# Substitutions in a nanobody against a MaoC-like domain protein

The target was a MaoC-like domain-containing protein from Gammaproteobacteria.

Target sequence: MAPNKPRLEQAVTLSQQDFDRFAEISGDHNPIHVDPQYASVTRFGATVSHGMLLFSHLRALIARSWPGATLSMQELMFPAPAYADEALTVIVEARQPDDLFTTRVVKADGSVCLEGRARIHIAEENTP

Starting nanobody, numbered sequentially along the chain: EVQLVESGGGLVQAGGSLRLSCVASGIDVASSRLAWYRQPPGNERDWVATIYGDKTTYADSVKGRFTVSRDNAKNTLYLQMNSLEPEDTATYYCWDSYEWIWGQGTLVTVSS

Predicted starting complex, target first:
Amino acid sequence: MAPNKPRLEQAVTLSQQDFDRFAEISGDHNPIHVDPQYASVTRFGATVSHGMLLFSHLRALIARSWPGATLSMQELMFPAPAYADEALTVIVEARQPDDLFTTRVVKADGSVCLEGRARIHIAEENTP
Amino acid sequence: EVQLVESGGGLVQAGGSLRLSCVASGIDVASSRLAWYRQPPGNERDWVATIYGDKTTYADSVKGRFTVSRDNAKNTLYLQMNSLEPEDTATYYCWDSYEWIWGQGTLVTVSS
Repeated sequence: MAPNKPRLEQAVTLSQQDFDRFAEISGDHNPIHVDPQYASVTRFGATVSHGMLLFSHLRALIARSWPGATLSMQELMFPAPAYADEALTVIVEARQPDDLFTTRVVKADGSVCLEGRARIHIAEENTP
Repeated sequence: EVQLVESGGGLVQAGGSLRLSCVASGIDVASSRLAWYRQPPGNERDWVATIYGDKTTYADSVKGRFTVSRDNAKNTLYLQMNSLEPEDTATYYCWDSYEWIWGQGTLVTVSS
């Protein structure tokens, strides 16, 4: 492993209660996230996480790991749904040679609920 | 400059097969995290498959029918599509996660 190639990783599992709580906080009450009966007849078949709930775990990991870090660019997409009670892994990984990071949330089977990248500026005294 | 160019799309009958190619320049397919996506007419772009190192992963809807592979000497990513169904009709895109670069897409139409 290259010593100057930082990587962050955190296990996360989200419940339906987490979806409902995020809907209350964010104001996003789309029934695909909070109404199991509605979601059951969609192509997803069950409620799915808000994309921004997944992203909030990425941002929290960054903030906890690198206090004071700033993001100057971010791109996101949500290729696969994240269902309640699935084991997820949040990953932030640097790519040489710049301050560009790939950011992902992945399921145990390797499918990806969040693909992303961000330019993260880590404060000098907080560099891991 | 990084570039991805897809080819191999076309019209095929249900039950048939096609192989798509994605020729890369400016990145090394052998060390890249690459994926296939597809966009059915009038719908959002859906993930199909990813290859990174020795690992491949597939969407449930294509598992067992599609195979992603690469030829490092040609710097080319492939998608072998077997047992095609009308629901596989879409424009297929190659994507690199590190450069966030898409190809132009290649259209696959599966007729009944």

All structures and binding effects here were computed rather than measured, and could be mistaken.

## Step 1: Position 97

Against the starting nanobody, S to T at position 97 likely lost on binding, by a wide margin. This CDR3 serine had only grazed the target's T102 and E115, yet the variant could not be placed reliably on the target. Those faint contacts did not explain so large an effect from an added methyl group.

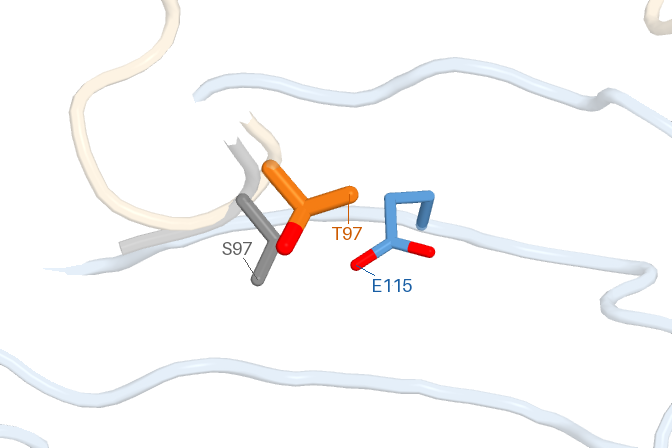
S to T at position 97 near the target's E115, with the old side chain gray, the new one orange and target residues blue. Here and below, any dashes link polar atoms that lie close in one sampled model; the text counts only contacts that most of the models share.

## Step 2: Position 98

Y to K at position 98 was predicted to be binding-neutral. The CDR3 tyrosine had rested against the target's R95 and T102, whereas lysine found no lasting partner. The binder's W47 also lost touch with target S111, and its W100 with target L76. Apparently these contacts were dispensable. The parent sequence, meaning the best design so far, remained the starting one.

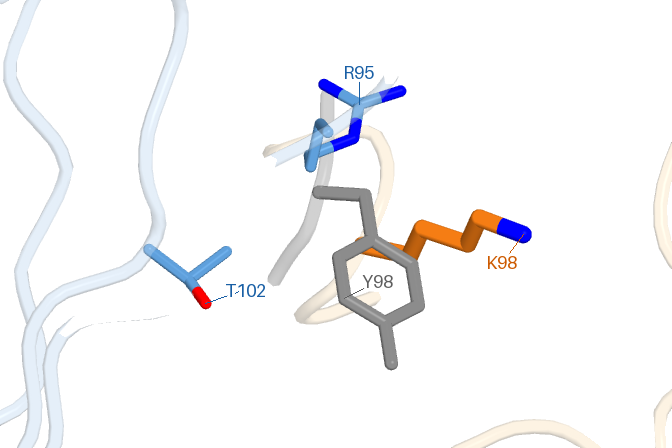
Y to K at position 98, with the target's R95 and T102.

## Step 3: Position 95

When it came to W to Y at position 95, predicted binding got much worse. The CDR3 tryptophan had lain against the target's M77 and E115, and with tyrosine no convincing complex emerged. Tyrosine kept an aromatic ring, so its hydroxyl was a plausible culprit: burying a polar group near methionine is costly without a hydrogen-bond partner.

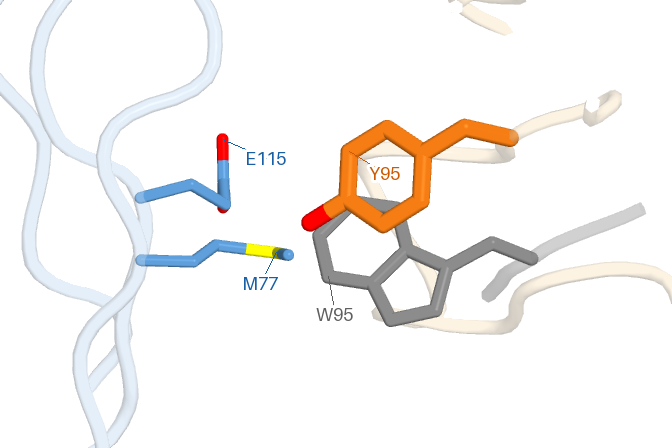
W to Y at position 95, with the target's M77 and E115.

## Step 4: Positions 57 and 100

Together, T to Y at position 57 and W to F at position 100 likely lost heavily to the parent sequence, leaving no dependable binding mode. In CDR2, T57 had touched the target's G110. In CDR3, W100 had spread across the target's E75 to M77 and E115 to R117. Phenylalanine may have covered too little of those strands, or tyrosine may have crowded the loop; the pair could not be disentangled.

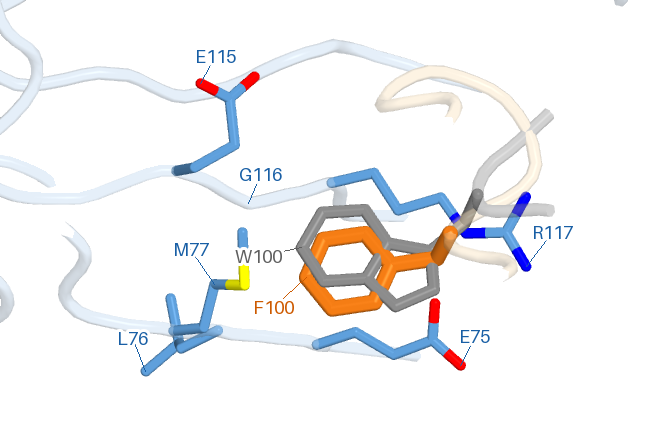
W to F at position 100, with the target's E75, L76, M77, E115, G116 and R117.

## Step 5: Position 99

E to G at position 99 was binding-neutral in the prediction. This CDR3 residue had hydrogen-bonded to the target's R117 through its backbone, and glycine did the same. A main-chain bond can survive the removal of a side chain, which probably accounted for the tie. The parent sequence kept E99.

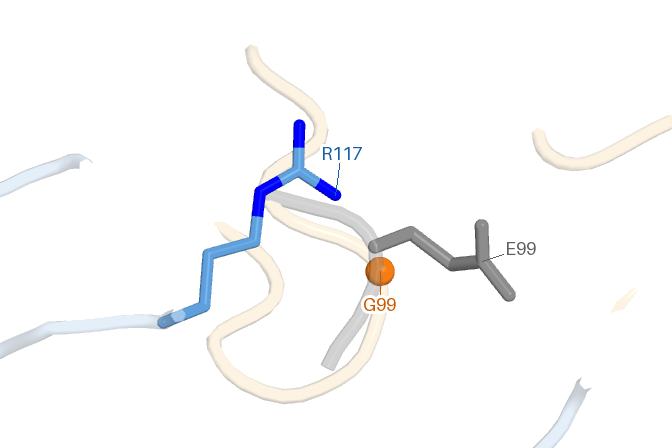
E to G at position 99, with the target's R117.

## Step 6: Positions 52 and 95

With Y to R at position 52 and W to A at position 95, expected binding fell sharply, and the variant found no credible placement. Y52 in CDR2 had only brushed the target's R95, so arginine would have brought positive charge toward a basic surface. Alanine removed the ring that had met the target's M77 and E115. Either change could have been responsible.

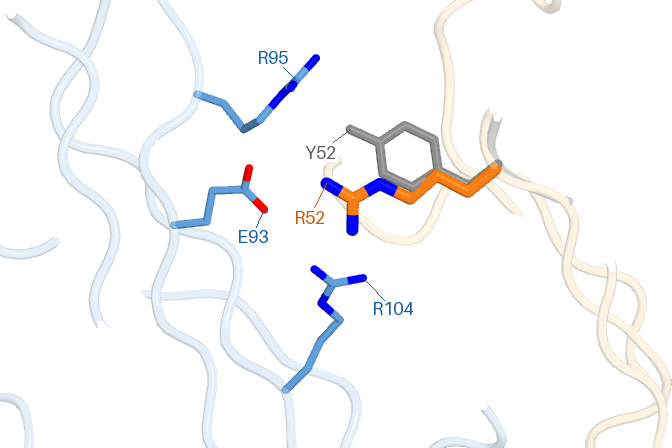
Y to R at position 52, overlaid on the earlier design's pose, with the target's E93, R95 and R104.

## Step 7: Position 52

Against the parent sequence, Y to E at position 52 likely won on binding. Where tyrosine had made glancing contact with the target's R95, glutamate formed a salt bridge with the target's R104. That arginine also lay close to the binder's R33, so the carboxylate may have eased their repulsion as well. E52 was carried forward.

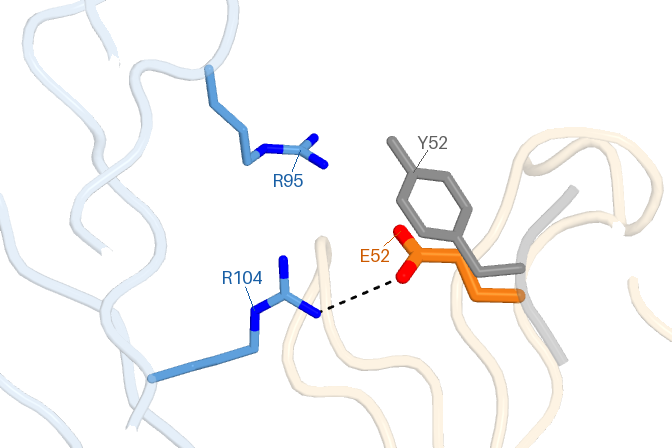
Y to E at position 52, with the target's R95 and R104.

## Step 8: Position 97

S to Y at position 97 was a predicted loss for binding. Tyrosine pressed against the target's E115, which serine had scarcely reached. The binder's R33 also gained packing against E115, but its W95 lost contact with that residue. The bulky ring seemed to have rearranged its neighbours unprofitably, and it was not kept.

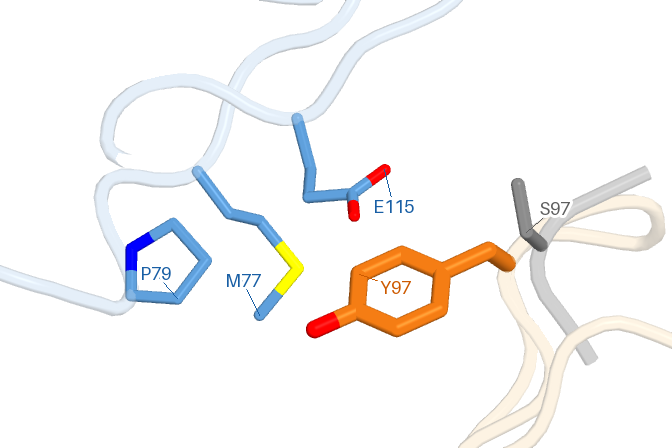
S to Y at position 97, with the target's M77, P79 and E115.

## Step 9: Positions 95 and 98

For W to E at position 95 with Y to F at position 98, modelled binding got far worse, and no reliable complex formed. W95 had contacted the target's M77 and E115. Y98 had leaned on the target's R95 and T102, with a backbone hydrogen bond to R117. I suspected the new carboxylate, placed beside a methionine and another acid, since position 98 had tolerated lysine, but neither substitution was tested alone.

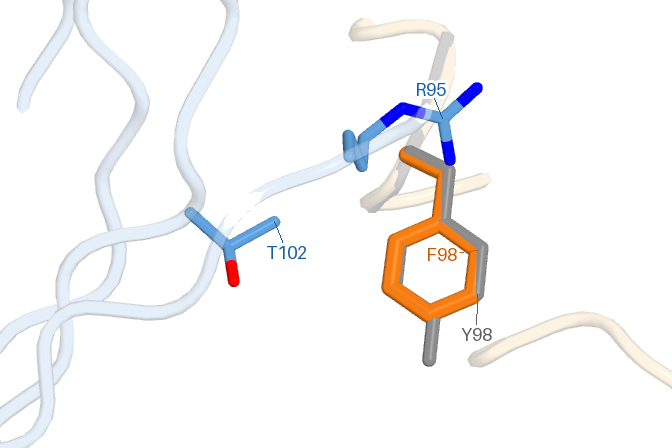
Y to F at position 98, overlaid on the earlier design's pose, with the target's R95 and T102.

## Step 10: Position 33

R to K at position 33 likely lost badly to the parent sequence. This CDR1 arginine had formed a salt bridge with the target's E115 and lain against the target's R104 despite their like charges. Lysine preserved the charge but gave no trustworthy pose. The site probably needed arginine's reach and flat guanidinium group, which can stack on another arginine while bonding to a carboxylate.

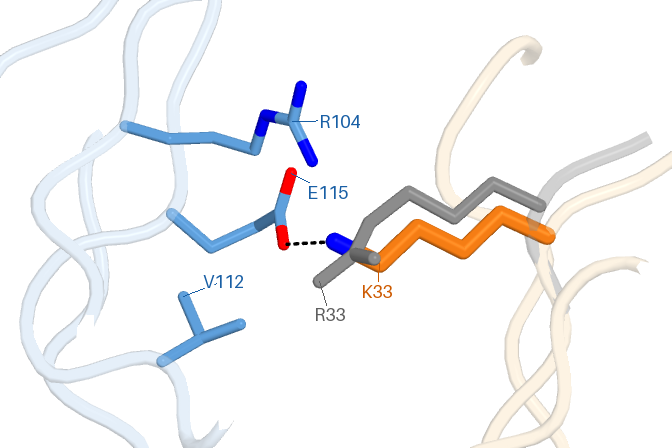
R to K at position 33, with the target's R104, V112 and E115.

## Step 11: Positions 33 and 98

R to F at position 33 with Y to T at position 98 was a large predicted loss, with no well-defined complex. Phenylalanine could not replace R33's salt bridge to the target's E115, and threonine lacked the ring that had met the target's R95 and T102. The earlier lysine substitutions pointed toward position 33, though this pair could not settle it.

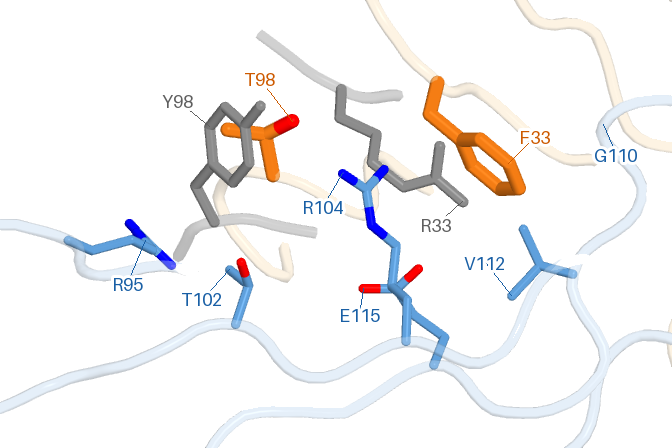
R to F at position 33 and Y to T at position 98, with the target's R95, T102, R104, G110, V112 and E115.

## Step 12: Position 57

When it came to T to E at position 57, predicted binding got much worse. Threonine had sat against the target's G110 and S111; glutamate held only G110. The binder's D60 now lay near the target's like-charged D109, W47 lost target A80, and E52 lost its salt bridge to target R104. Extra negative charge near this acidic loop may have shifted the whole binder.

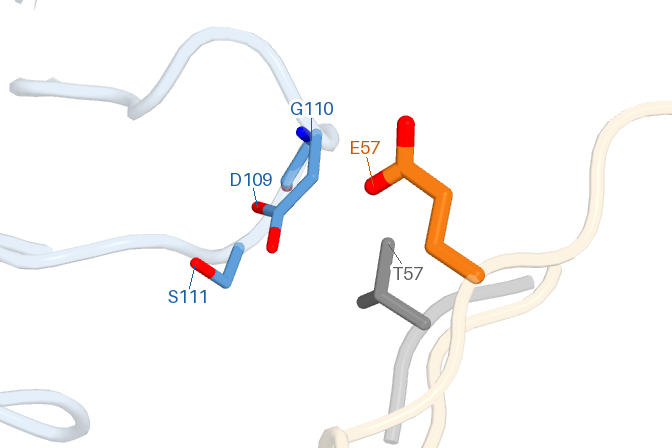
T to E at position 57, with the target's D109, G110 and S111.

## Step 13: Positions 33 and 57

Against the parent sequence, R to L at position 33 with T to Y at position 57 likely lost by a long way, and could not be positioned convincingly. Leucine removed the charge that had paired with the target's E115, while tyrosine added bulk where threonine had met the target's G110 and S111. Tyrosine had now appeared here in two unfavorable pairs, but never alone, so its share was uncertain.

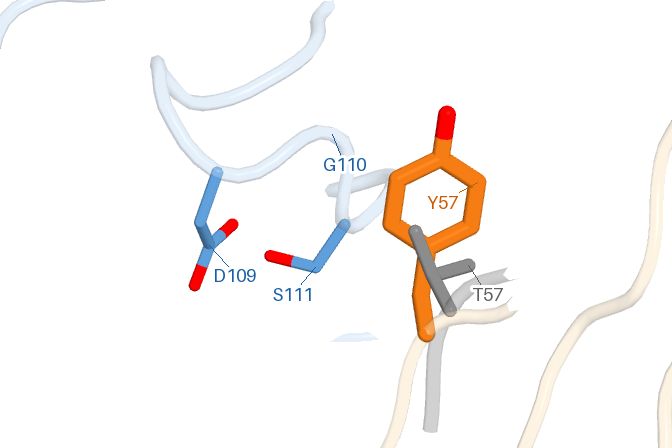
T to Y at position 57, with the target's D109, G110 and S111.

## Step 14: Positions 31 and 57

S to T at position 31 with T to V at position 57 was a predicted gain for binding. Position 31, in CDR1, made no persistent target contact before or after. V57 rested on the target's G110 and S111, just as threonine had. Trading a hydroxyl for a methyl may have made that patch easier to bury, but the contacts did not explain the gain or assign it to either substitution. Both entered the parent sequence.

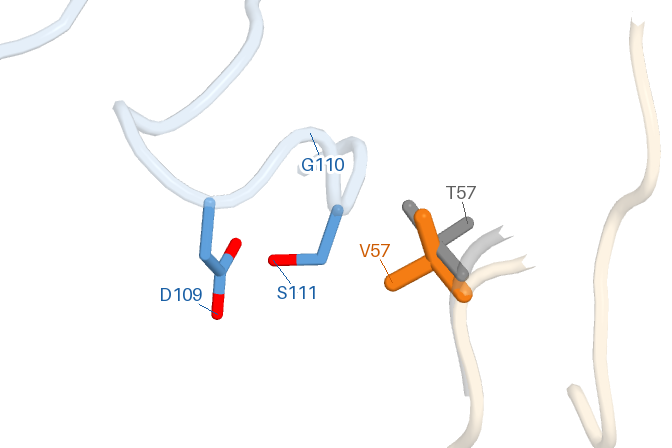
T to V at position 57, with the target's D109, G110 and S111.

## Step 15: Positions 33 and 98

With R to V at position 33 and Y to E at position 98, computed binding dropped steeply, and no credible pose remained. Valine could neither reproduce R33's packing on the target's R104 nor pair with its E115. Glutamate replaced the ring beside the target's R95 and T102. The effects were inseparable, although every variant lacking R33 had fared similarly.

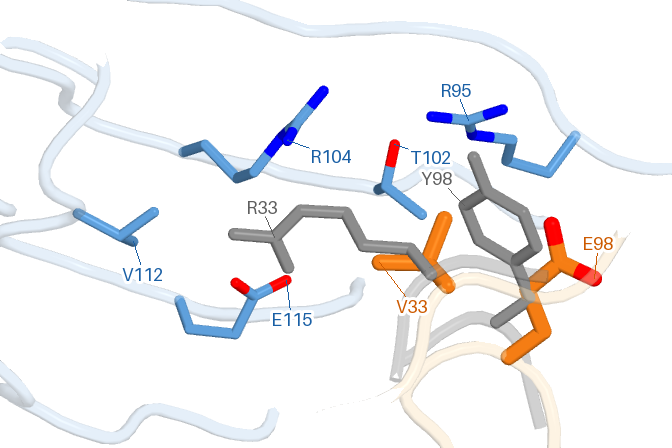
R to V at position 33 and Y to E at position 98, with the target's R95, T102, R104, V112 and E115.

## Step 16: Positions 55 and 97

K to G at position 55 with S to G at position 97 likely tied with the parent sequence on binding. K55 in CDR2 had skimmed the target's D109 and G110, and S97 its E115. Neither glycine kept a steady contact, suggesting that both side chains had contributed little. The pair was not retained.

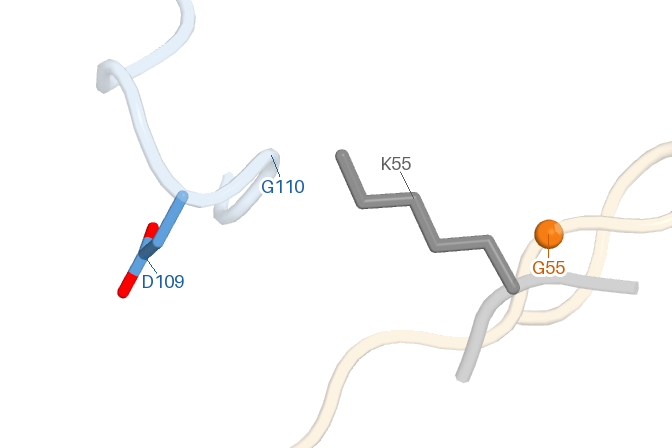
K to G at position 55, with the target's D109 and G110.

## Step 17: Position 95

W to F at position 95 was a gain for predicted binding. Phenylalanine stayed against the target's M77 but gave up E115, against which the binder's R33 and S97 now packed. A smaller, wholly nonpolar ring may have suited the methionine while making room for polar neighbours. That reading also fitted tyrosine's poor showing, albeit in an earlier background. F95 was carried forward.

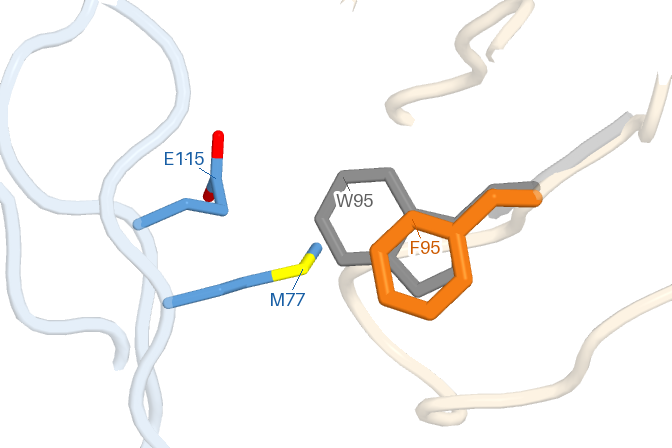
W to F at position 95, with the target's M77 and E115.

## Step 18: Position 100

For W to N at position 100, expected binding got far worse, with no reliable placement on the target. Tryptophan had covered the target's E75, L76, M77, E115, G116 and R117, and in this parent sequence also hydrogen-bonded to E75. Asparagine could donate a hydrogen bond too, but presumably could not replace that broad aromatic surface.

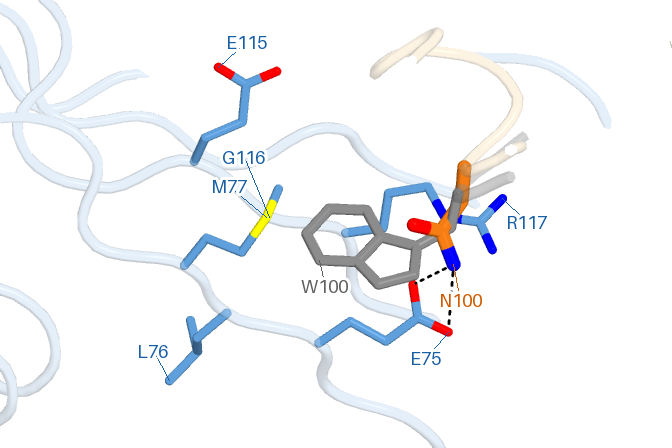
W to N at position 100, with the target's E75, L76, M77, E115, G116 and R117.

## Step 19: Position 97

Against the parent sequence, S to V at position 97 likely tied on binding, and serine stayed. Both side chains packed against the target's E115. Valine closely resembles threonine in shape, so branching alone could not account for step 1. Polarity or the intervening substitutions may have mattered, but the contacts left the difference unexplained.

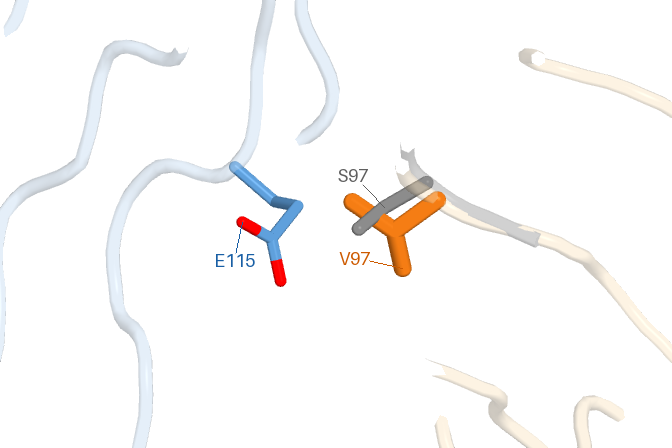
S to V at position 97, with the target's E115.

## The resulting design and the target's preferences

The best design came from step 17 and carried T31, E52, V57 and F95. It was predicted to bind far better than the starting nanobody, through a confidently modelled interface.

Final sequence: EVQLVESGGGLVQAGGSLRLSCVASGIDVATSRLAWYRQPPGNERDWVATIEGDKTVYADSVKGRFTVSRDNAKNTLYLQMNSLEPEDTATYYCFDSYEWIWGQGTLVTVSS

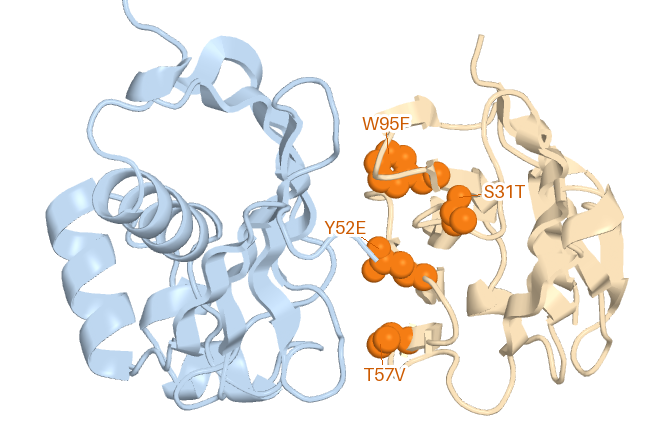
The final complex, with the target pale blue, the binder pale orange and the side chains that differ from the start as orange spheres.

The predictions favored an aromatic core on the target's strands. The binder's W100 spanned the stretches from E75 to M77 and E115 to R117, while its F95 and framework residues Y37 and W102 gathered around target M77. Framework W47 covered the target's P79, A80 and S111, although these framework residues were never varied.

Beside that core, the predictions favored specific charges: arginine at binder position 33 for target E115, and glutamate at 52 for target R104. At binder position 57, a small, uncharged side chain suited the target's G110 and S111. Positions 55, 97, 98 and 99 each tolerated some change, though 97 was erratic, with threonine and tyrosine both unfavorable.

The changes to avoid, on these predictions, were replacing R33, even with lysine, shrinking W100, putting a polar group at 95, and adding an acid at 57 near the target's D109.